# Fitting an antibody to the edge of a PPC domain

A polar, charged strand is an awkward thing to grip. Its backbone groups and side chains are already well served by water, so a binder must replace the hydrogen bonds it displaces and place its own charges carefully. An antibody Fv faces this problem on a PPC domain-containing protein from Bdellovibrionota.

Target sequence: MEWTTVENGDCLIRMNKDQEIMTALTQWAIDNGHSAGSFQAIGALKEAELGYYHLHSQTYDKKVFKDEMELISLHGNLSLVDGKPFVHIHVSLGDAEFKVWGGHLFNGKVAVTCEIFFRPFKANVYREFNPDIGLKHLCFIHNNR

Starting antibody: VH: QVQLVQSGAEVKKPGSSVKVSCKASGGTISDDRISWVRQAPGQGLEWMGWIIINEGNANYAQKFQGRVIITADESSNTAYMELNSLKSEDTAVYYCAKDLTVEEEGIIRTGPFGFDIWGQGTMVTVSS VL: DIVLTQTPLSLPVSLGDQASISCRSSQSLLDSYGNTYLHWYLQKPGQSPKLLIYKVSNRASGVPDRFSGSGSGTDFTLKISRVEAEDLGVYFCSQYLKGGKYTFGAGTKLELK

A model of the two together, with the target as the first chain:
């Protein structure tokens, strides 16, 4: 993948064919020292695993797509889990019949390119597991904790 | 077929800790929920908690909150259960187990459908 | 916590008998989505438990059709239409209602007269 930093510190990233979004963004954040921020993207995926979370059972249902799909929208954030960068992403995918499928992104393989915008935050943002909901929720540090 | 292979039997003294491993063989369990269940000699089954290996999230039964630590190592496809401050009452066989998953119309349902795959069990004996 | 009460605690049978095991919950297991996560296991001596029935009435893969489950709300039953020697052991029910937590019944031992 290739990237550049723009004047205000925001990043533009191009992911190439066969890269996996979650792994590549996580490693990119590690390599570039990012600990918090937001993601937006468009592009095309050729494989995706999406999830729908059931609060009552605290489990995901999952659906795997192996057809080429338009990445209509990607929204996500970067935070720390146990001191390490953690990428959390939801997507909307368009199929060849113009139907839209969406959910939590577990993994997504790039079909052509993905064009990703990253805005770094200067805040300390981390996640802790909340057993009441069965998920790691965002936590904030105001001043040194 | 996925199999859960646990670490071997242990003999421990009161006040010590034990850490039991549970490794998938013949497949991956990285996104599955793995529970720990114990059975004292001649007794019933007792759920201790669960973990999702690739997320590291753990949930504990109230009885064990503060004494049990359930962890995972995604790279080795292994879950761990550590029980601290051991007492003679902790003498039991410790099992790891995986929830059944069901596929419907291309959707993989990972509900609480009961445990369809069990490890062989690990006997932990706590004696003074 | 939700308590599951199994009856009887011991069930002596002859081979070929019909057997019936009860599991009663301290509260309704019907969740707000219309699901009932009540399951049955068999444990033979020296072995890990084996899932027999999930969600009240669904047989797990490879479980013979002589096993059936029924019930709703607080009252559930496992039936064996013709007991075979391989069916001897301890039967447990289990439940999930909410909060990511499971509980088990105390067990019912199916044994020869």
């Amino acid at each position: 993948m290739e990237w550049t930093t723009v004047e205000n510190g925001d990043c533009l990233i191009r992911m190439n064919k066969d890269q996996e979004i979650m792994t590549a963004l996580t490693q990119w954040a590690i390599d570039n020292g990012h600990s918090a921020g937001s993601f937006q993207a468009i592009g095309a995926l050729k494989e995706a695993e999406l999830g729908y979370y059931h609060l009552h059972s605290q489990t995901y249902d999952k659906k795997v797509f192996k057809d080429e799909m338009e990445l209509i929208s990607l929204h996500g954030n970067l935070s720390l889990v146990d001191g390490k960068p953690f990428v959390h992403i939801h997507v909307s995918l368009g199929d060849a019949e113009f139907k839209v499928w969406g959910g939590h992104l577990f993994n997504g393989k790039v079909a052509v390119t993905c064009e990703i915008f990253f805005r770094p935050f200067k805040a300390n943002v981390y996640r802790e597991f909340n057993p009441d909901i069965g998920l790691k929720h965002l936590c904030f540090i105001h001043n040194n904790r | 077929q996925v199999q859960l292979v646990q670490s071997g039997a242990e003999v421990k003294k009161p006040g010590s800790s034990v850490k039991v491993s549970c490794k998938a063989s013949g497949g991956t369990i990285s996104d599955d929920r793995i529970s720990w269940v114990r059975q004292a000699p001649g007794q019933g089954l007792e759920w201790m908690g669960w973990i999702i290996i690739n997320e590291g999230n753990a949930n504990y039964a109230q009885k064990f909150q503060g004494r049990v630590i359930i962890t995972a190592d995604e790279s080795s496809n292994t879950a761990y259960m550590e029980l601290n401050s051991l007492k003679s009452e902790d003498t039991a066989v410790y099992y790891c187990a995986k929830d059944l998953t069901v596929e419907e119309e291309g959707i993989i349902r990972t509900g609480p459908f009961g445990f369809d795959i069990w490890g062989q069990g690990t006997m932990v004996t706590v004696s003074s | 916590d939700i308590v599951l009460t199994q009856t009887p605690l011991s069930l002596p049978v002859s081979l070929g008998d019909q057997a019936s095991i009860s599991c009663r919950s301290s509260q309704s297991l019907l969740d707000s989505y219309g699901n009932t996560y009540l399951h049955w296991y068999l444990q033979k001596p020296g072995q890990s438990p084996k899932l027999l029935i999930y969600k009240v009435s669904n047989r797990a893969s490879g479980v013979p059709d002589r096993f059936s489950g029924s019930g709703s709300g607080t009252d559930f039953t496992l039936k064996i239409s013709r007991v075979e020697a391989e069916d001897l052991g301890v039967y447990f029910c289990s439940q999930y209602l909410k909060g990511g937590k499971y509980t088990f019944g105390a067990g019912t031992k199916l044994e020869l007269k």

No affinity experiment backs these outcomes: they are predictions, as are all the structures. Numbering is sequential along each chain, and antibody residues are marked heavy or light.

The site centres on the target strand from Gln58 to Lys63, the preceding loop residues His56 and Ser57, and a patch around Phe129 and Lys136. Each step mutates the parent, meaning the best design so far.

## 1. Heavy R109L + light Y37Q

Heavy Arg109, in CDR-H3, forms a salt bridge with target Asp61, while light Tyr37, in CDR-L1, has no stable contact. The binder bearing both mutations is predicted to underperform the parent. Leucine still rests against Asp61 but cannot pair with its charge, and heavy Ile107 loses contact with that aspartate. The missing salt bridge is the likely cost, though the light mutation may contribute.

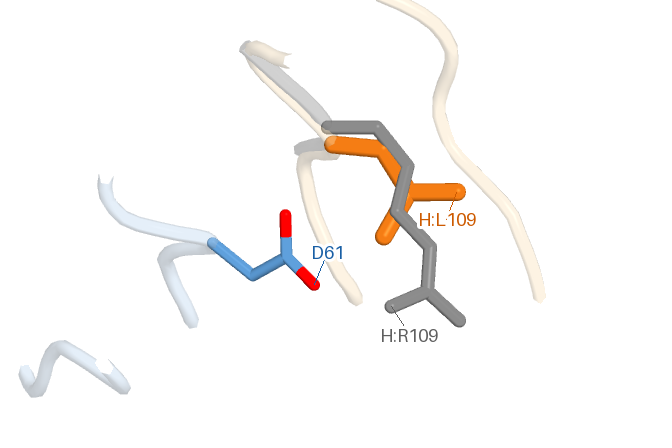
Heavy R109L beside target Asp61, with the old side chain gray, the new one orange and the target blue. In every panel, a dashed line is a polar contact in that particular model; the text goes by what most predictions agree on, which may be fewer bonds.

## 2. Heavy T110S

Heavy Thr110, in CDR-H3, hydrogen-bonds to the backbone of target Tyr60. If tested, T110S is expected to come out ahead of the parent. Serine bonds through its own backbone to target Thr59 and Asp61, and heavy Ile107 gains contact with target Lys63, although light Tyr96 loses its bond to target Ser57. Removing the methyl branch probably lets the loop settle along the strand. This variant becomes the parent.

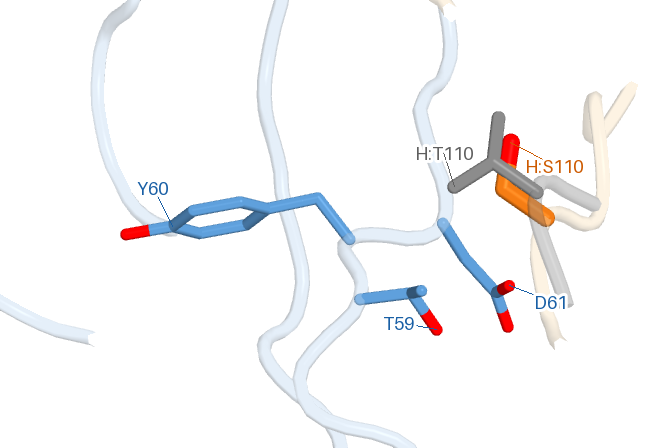
Heavy T110S with target Thr59, Tyr60 and Asp61.

## 3. Heavy R33Q + I107E + G111L

Heavy Arg33, in CDR-H1, bonds to the backbone of target Ser57. In CDR-H3, heavy Ile107 lies against target Lys63, and heavy Gly111 grazes target Ser57 and Thr59. With these mutations, the complex is predicted to form far less readily. No reliable binding arrangement emerges, so there are no new contacts to read. Crowding at heavy 111 or an acid near target Asp61 could be responsible.

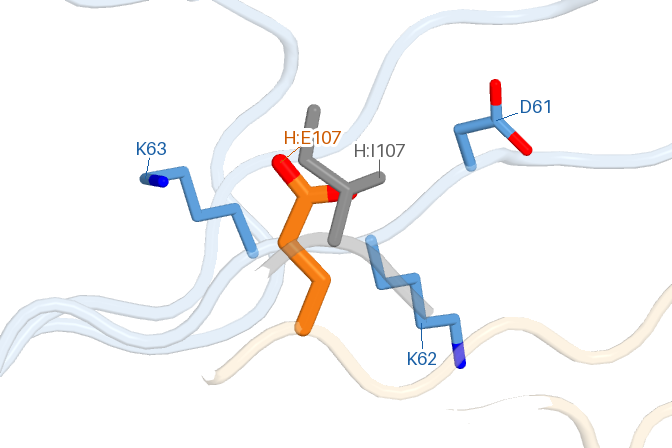
Heavy I107E with target Asp61, Lys62 and Lys63.

## 4. Heavy R33D + E55S + light Y37W

Heavy Arg33 bonds to target Ser57, and heavy Glu55, in CDR-H2, brushes target Tyr60 and Lys136. In this parent, light Tyr37 hydrogen-bonds to target His56. The computed result is impaired binding. Aspartate makes no lasting contact, serine only skims Lys136, and tryptophan meets His56 without a hydrogen bond. The lost polar bonds plausibly explain the decline, but their shares cannot be separated.

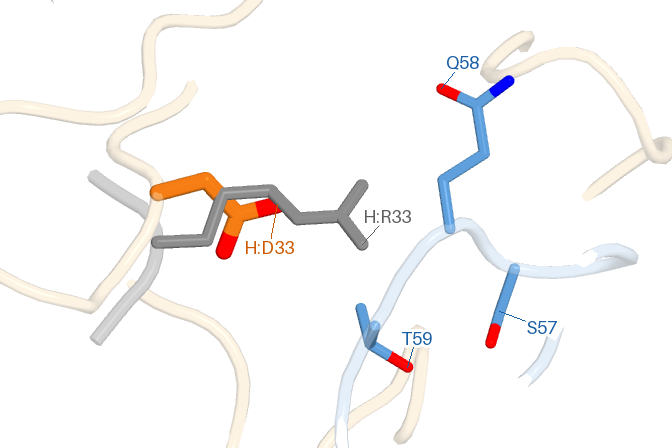
Heavy R33D with target Ser57, Gln58 and Thr59.

## 5. Heavy I108M + R109F + G111S

Heavy Ile108 pairs backbone to backbone with target Lys62, heavy Arg109 bridges to target Asp61, and heavy Gly111 sits lightly against the target. This variant is expected to bind much less avidly than the parent. Its pose is too uncertain to interpret. Phenylalanine cannot keep the salt bridge, and the other changes may disturb the loop's shape.

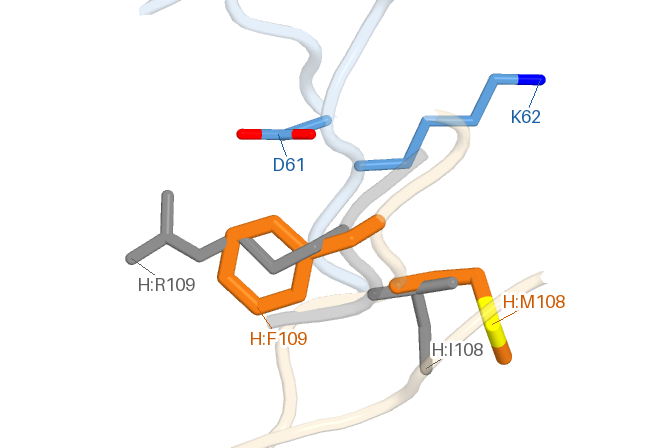
Heavy I108M and R109F with target Asp61 and Lys62.

## 6. Light G100Y

Light Gly100, in CDR-L3, makes only glancing contact with target Gln58. The G100Y variant is predicted to bind about as well as the parent. Tyrosine finds no steady partner, suggesting that the ring is accommodated outside the interface. The parent stays.

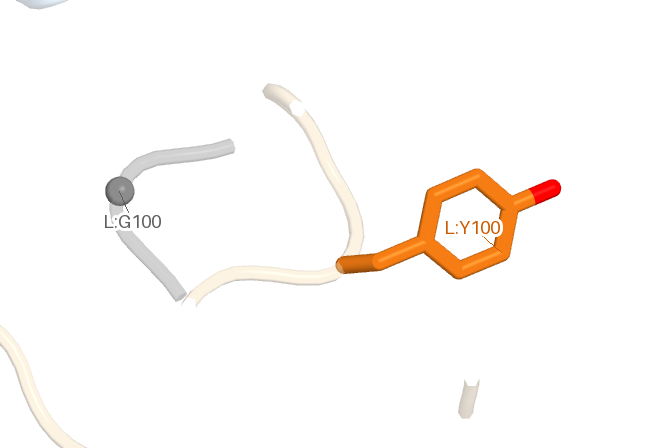
Light G100Y, with the old binder laid onto the new pose and no target residue near enough to draw.

## 7. Light G99D

Neighbouring light Gly99 just reaches target His56 and Gln58. The binder bearing G99D is expected to perform like the parent. Aspartate brushes target Gln58 and Pro131 without forming a salt bridge, so its charge probably stays in water. Again the parent stays.

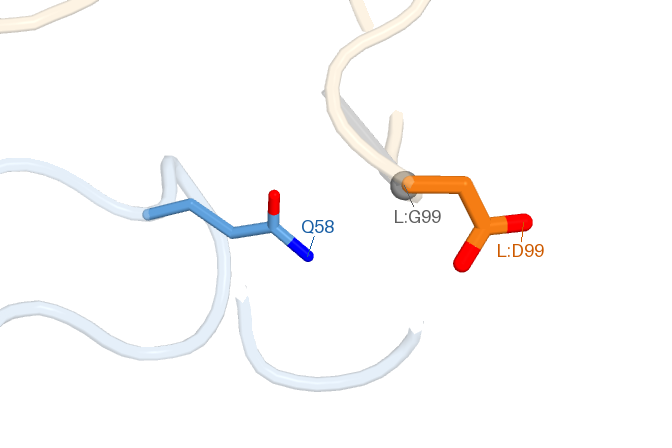
Light G99D beside target Gln58.

## 8. Heavy I107D + light N35Q

Heavy Ile107 rests on target Lys63, and light Asn35, in CDR-L1, grazes target His56. If tested, this pair is predicted to come out far behind the parent. The complex has no dependable pose. As in step 3, an acid at heavy 107 might seem a good partner for Lys63, but it removes nonpolar packing and may repel target Asp61. Neither step tests it alone.

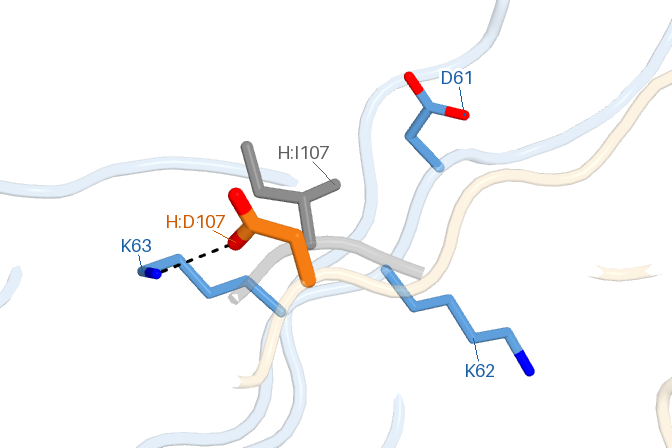
Heavy I107D with target Asp61, Lys62 and Lys63.

## 9. Heavy R109P + G111F

Heavy Arg109 pairs with target Asp61, while heavy Gly111 skims target Ser57 and Thr59. After these mutations, the complex is expected to form much less readily. No trustworthy arrangement is found. Proline removes the charge and restricts the backbone, and phenylalanine adds a ring where there may be little room. Either could unseat CDR-H3.

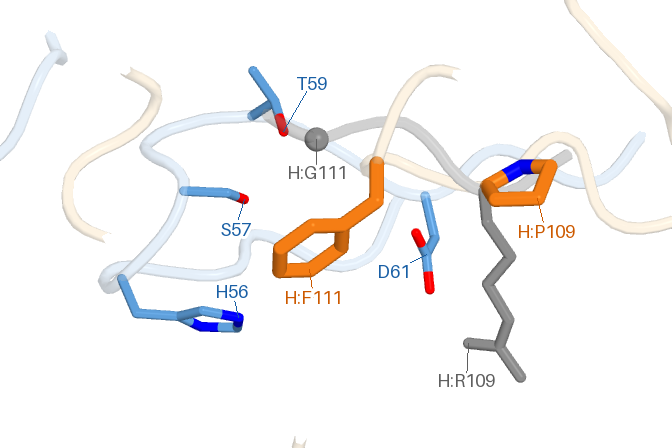
Heavy G111F and R109P with target His56, Ser57, Thr59 and Asp61.

## 10. Heavy I52T + light Y33Q

Heavy Ile52, in CDR-H2, has no regular target contact, whereas light Tyr33, in CDR-L1, lies against target His56. The model predicts improved binding for this pair. Neither new side chain holds a steady contact here, so the contacts do not explain the gain. Both mutations are carried forward in the new parent.

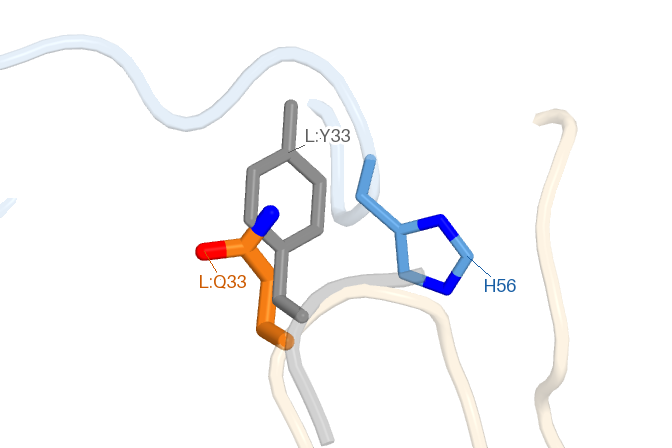
Light Y33Q beside target His56.

## 11. Heavy R33L

Heavy Arg33 still hydrogen-bonds to the backbone of target Ser57. The R33L variant is predicted to bind less avidly than the parent. Leucine only grazes target Thr59. Heavy Asn59 and Ser110 gain bonds to target Gln58 and Tyr60, respectively, but heavy Ser110 loses its bond to target Asp61, light Tyr96 its bond to target His56, and heavy Ile107 its contact with target Lys63. This single mutation suggests that a hydrogen bond from heavy 33 helps position the wider interface.

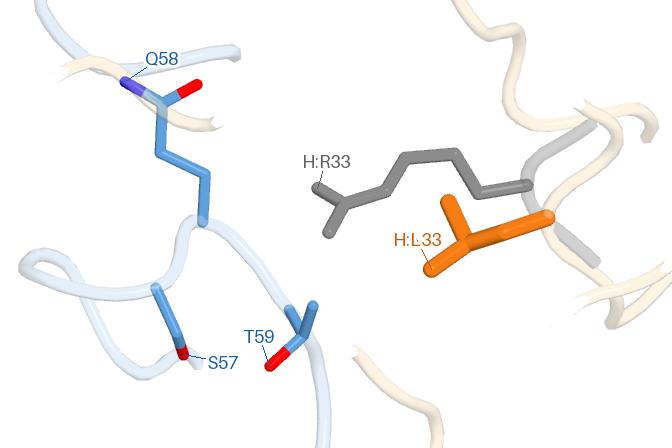
Heavy R33L with target Ser57, Gln58 and Thr59.

## 12. Light L97Q + G99A

In CDR-L3, light Leu97 bonds through its backbone to target His56, and light Gly99 brushes target His56 and Gln58. The variant is computed to bind about as well as the parent. Glutamine has no stable contact, while alanine lightly touches target His56, Gln58 and Pro131. The lost bond appears dispensable in this setting, and the parent is unchanged.

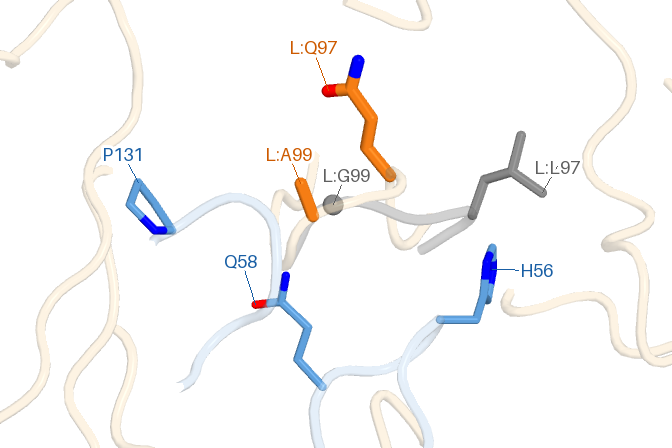
Light G99A and L97Q with target His56, Gln58 and Pro131.

## 13. Heavy R33A + N57M + G111T

Heavy Arg33 bonds to target Ser57, and heavy Gly111 grazes target Thr59. Heavy Asn57, in CDR-H2, contacts target Phe129 and hydrogen-bonds to target Lys136. The binder bearing these mutations is predicted to underperform the parent by a wide margin. Alanine and threonine make no steady contact, and methionine keeps only packing against Lys136. Despite gains elsewhere, heavy Ser110 loses its backbone bonds to target Thr59 and Asp61, suggesting that CDR-H3 has shifted on the strand.

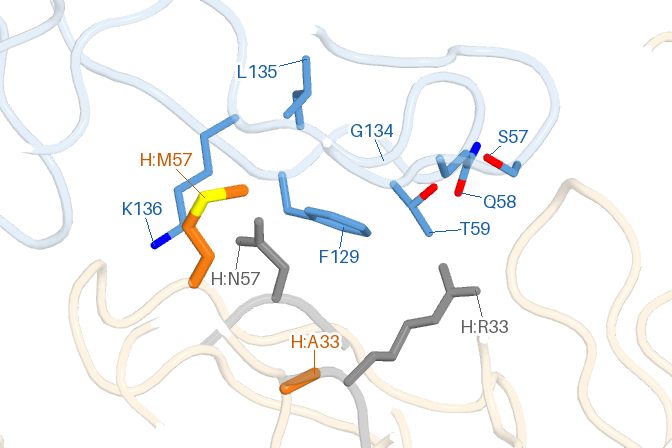
Heavy N57M and R33A with target Ser57 to Thr59, Phe129 and Gly134 to Lys136.

## 14. Heavy R33H + N57G + R109K

Heavy Arg33 bonds to target Ser57, heavy Asn57 engages target Phe129 and Lys136, and heavy Arg109 pairs with target Asp61. If tested, this combination is expected to come out ahead of the parent.

Histidine lies against target Gln58 and bonds to its backbone, while lysine preserves the salt bridge. Glycine only brushes Phe129 but may make room for its neighbours: heavy Glu55 now presses against target Phe129 and Leu135, and heavy Asn54 takes over from it in bonding to Lys136 through its own backbone. Heavy Asp31 also no longer sits close to the like charge of target Glu49. No one mutation can be credited, and all three enter the new parent.

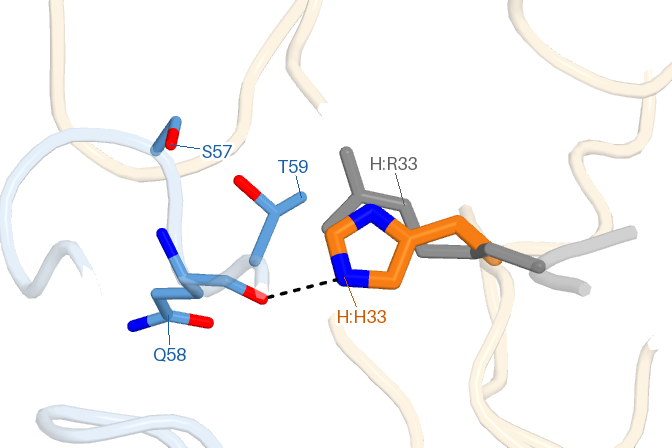
Heavy R33H with target Ser57, Gln58 and Thr59.

## 15. Heavy H33L + K109V

Heavy His33 bonds to the backbone of target Gln58, and heavy Lys109 bridges to target Asp61. With these mutations, the complex is predicted to form far less readily. Leucine contacts target Thr59 and valine contacts Asp61, but neither side chain can make a polar bond. Heavy Asn54 and Glu55 lose their bonds to target Lys136, and heavy Asp31 again approaches target Glu49. Nonpolar contact seems a poor substitute here.

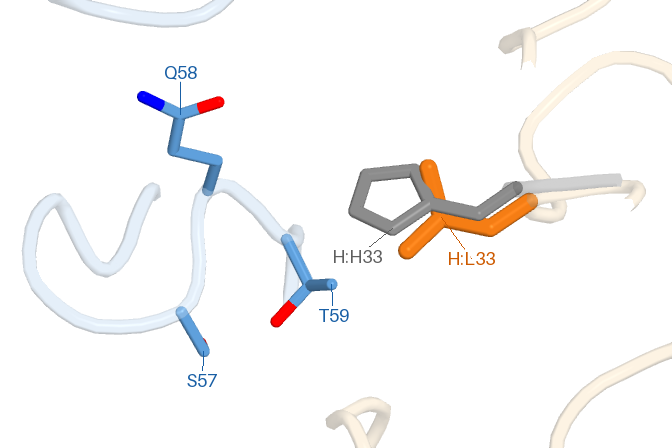
Heavy H33L with target Ser57, Gln58 and Thr59.

## 16. Heavy E105Q + G111K

In CDR-H3, heavy Glu105 brushes target Lys63, and heavy Gly111 grazes target Ser57 and Thr59. The model predicts severely impaired binding. Neither replacement finds a steady partner, heavy Ile107 leaves Lys63, and heavy Ser110 loses its bond to target Asp61. A side chain at heavy 111 may distort the loop, although losing the glutamate's attraction to Lys63 could also matter.

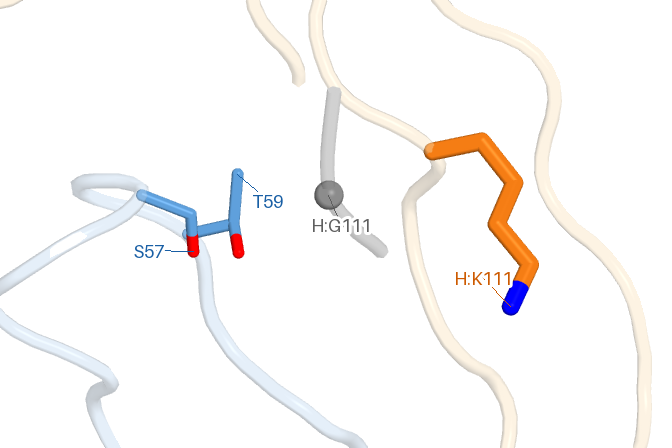
Heavy G111K with target Ser57 and Thr59.

## 17. Heavy G57M + light Q33D + L97G

Heavy Gly57 skims target Phe129. In this parent, light Gln33 rests against target His56, and light Leu97 bonds to it through the backbone. The variant is expected to bind much less avidly than the parent. Methionine packs against Phe129 and heavy Glu55 against target Lys136, but the hold on His56 loosens: aspartate only grazes it, glycine loses contact, and light Asp31 loses its hydrogen bond. That loosening may outweigh the added packing.

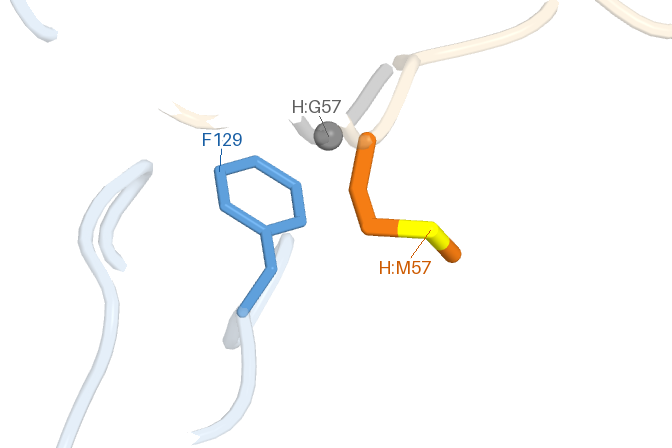
Heavy G57M beside target Phe129.

## What this target wants

The best design comes from step 14 and is predicted to bind far better than the start, with a confidently modelled interface. It carries heavy R33H + I52T + N57G + R109K + T110S and light Y33Q.

Final antibody: VH: QVQLVQSGAEVKKPGSSVKVSCKASGGTISDDHISWVRQAPGQGLEWMGWITINEGGANYAQKFQGRVIITADESSNTAYMELNSLKSEDTAVYYCAKDLTVEEEGIIKSGPFGFDIWGQGTMVTVSS VL: DIVLTQTPLSLPVSLGDQASISCRSSQSLLDSQGNTYLHWYLQKPGQSPKLLIYKVSNRASGVPDRFSGSGSGTDFTLKISRVEAEDLGVYFCSQYLKGGKYTFGAGTKLELK

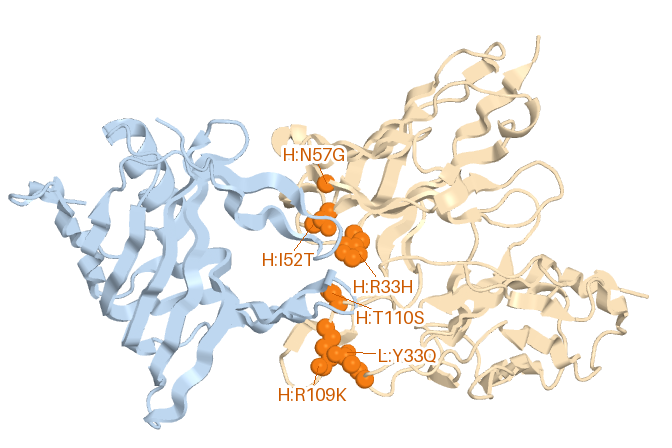
The final complex, with the target pale blue, the binder pale orange and side chains that differ from the start as orange spheres.

The predictions favor a CDR-H3 that follows the target strand, with heavy Ile108 bonding backbone to backbone with target Lys62, and serine at heavy 110 bonding to target Thr59 and Asp61. They also favor nonpolar isoleucine at heavy 107, a positive charge at heavy 109 for Asp61, and glycine at heavy 111.

Heavy 33 appears to need a side chain that can donate a hydrogen bond to the target backbone, such as histidine or arginine. Alongside it, heavy Asp31 pairs with target Lys62, heavy Trp50 and Asn59 meet target Gln58, and heavy Asn54 and Glu55 cover the patch around target Lys136. Light Asp31, Gln33, Tyr96 and Leu97 surround target His56, while light 99 and 100 tolerate the changes tried without benefit.

The predictions argue against nonpolar residues at heavy 33 or 109, acids at heavy 107, any tried replacement of heavy Gly111, and a broad loss of contact with target His56. Among these, only leucine at heavy 33 is tested alone, so the other warnings are inferences from combined mutations.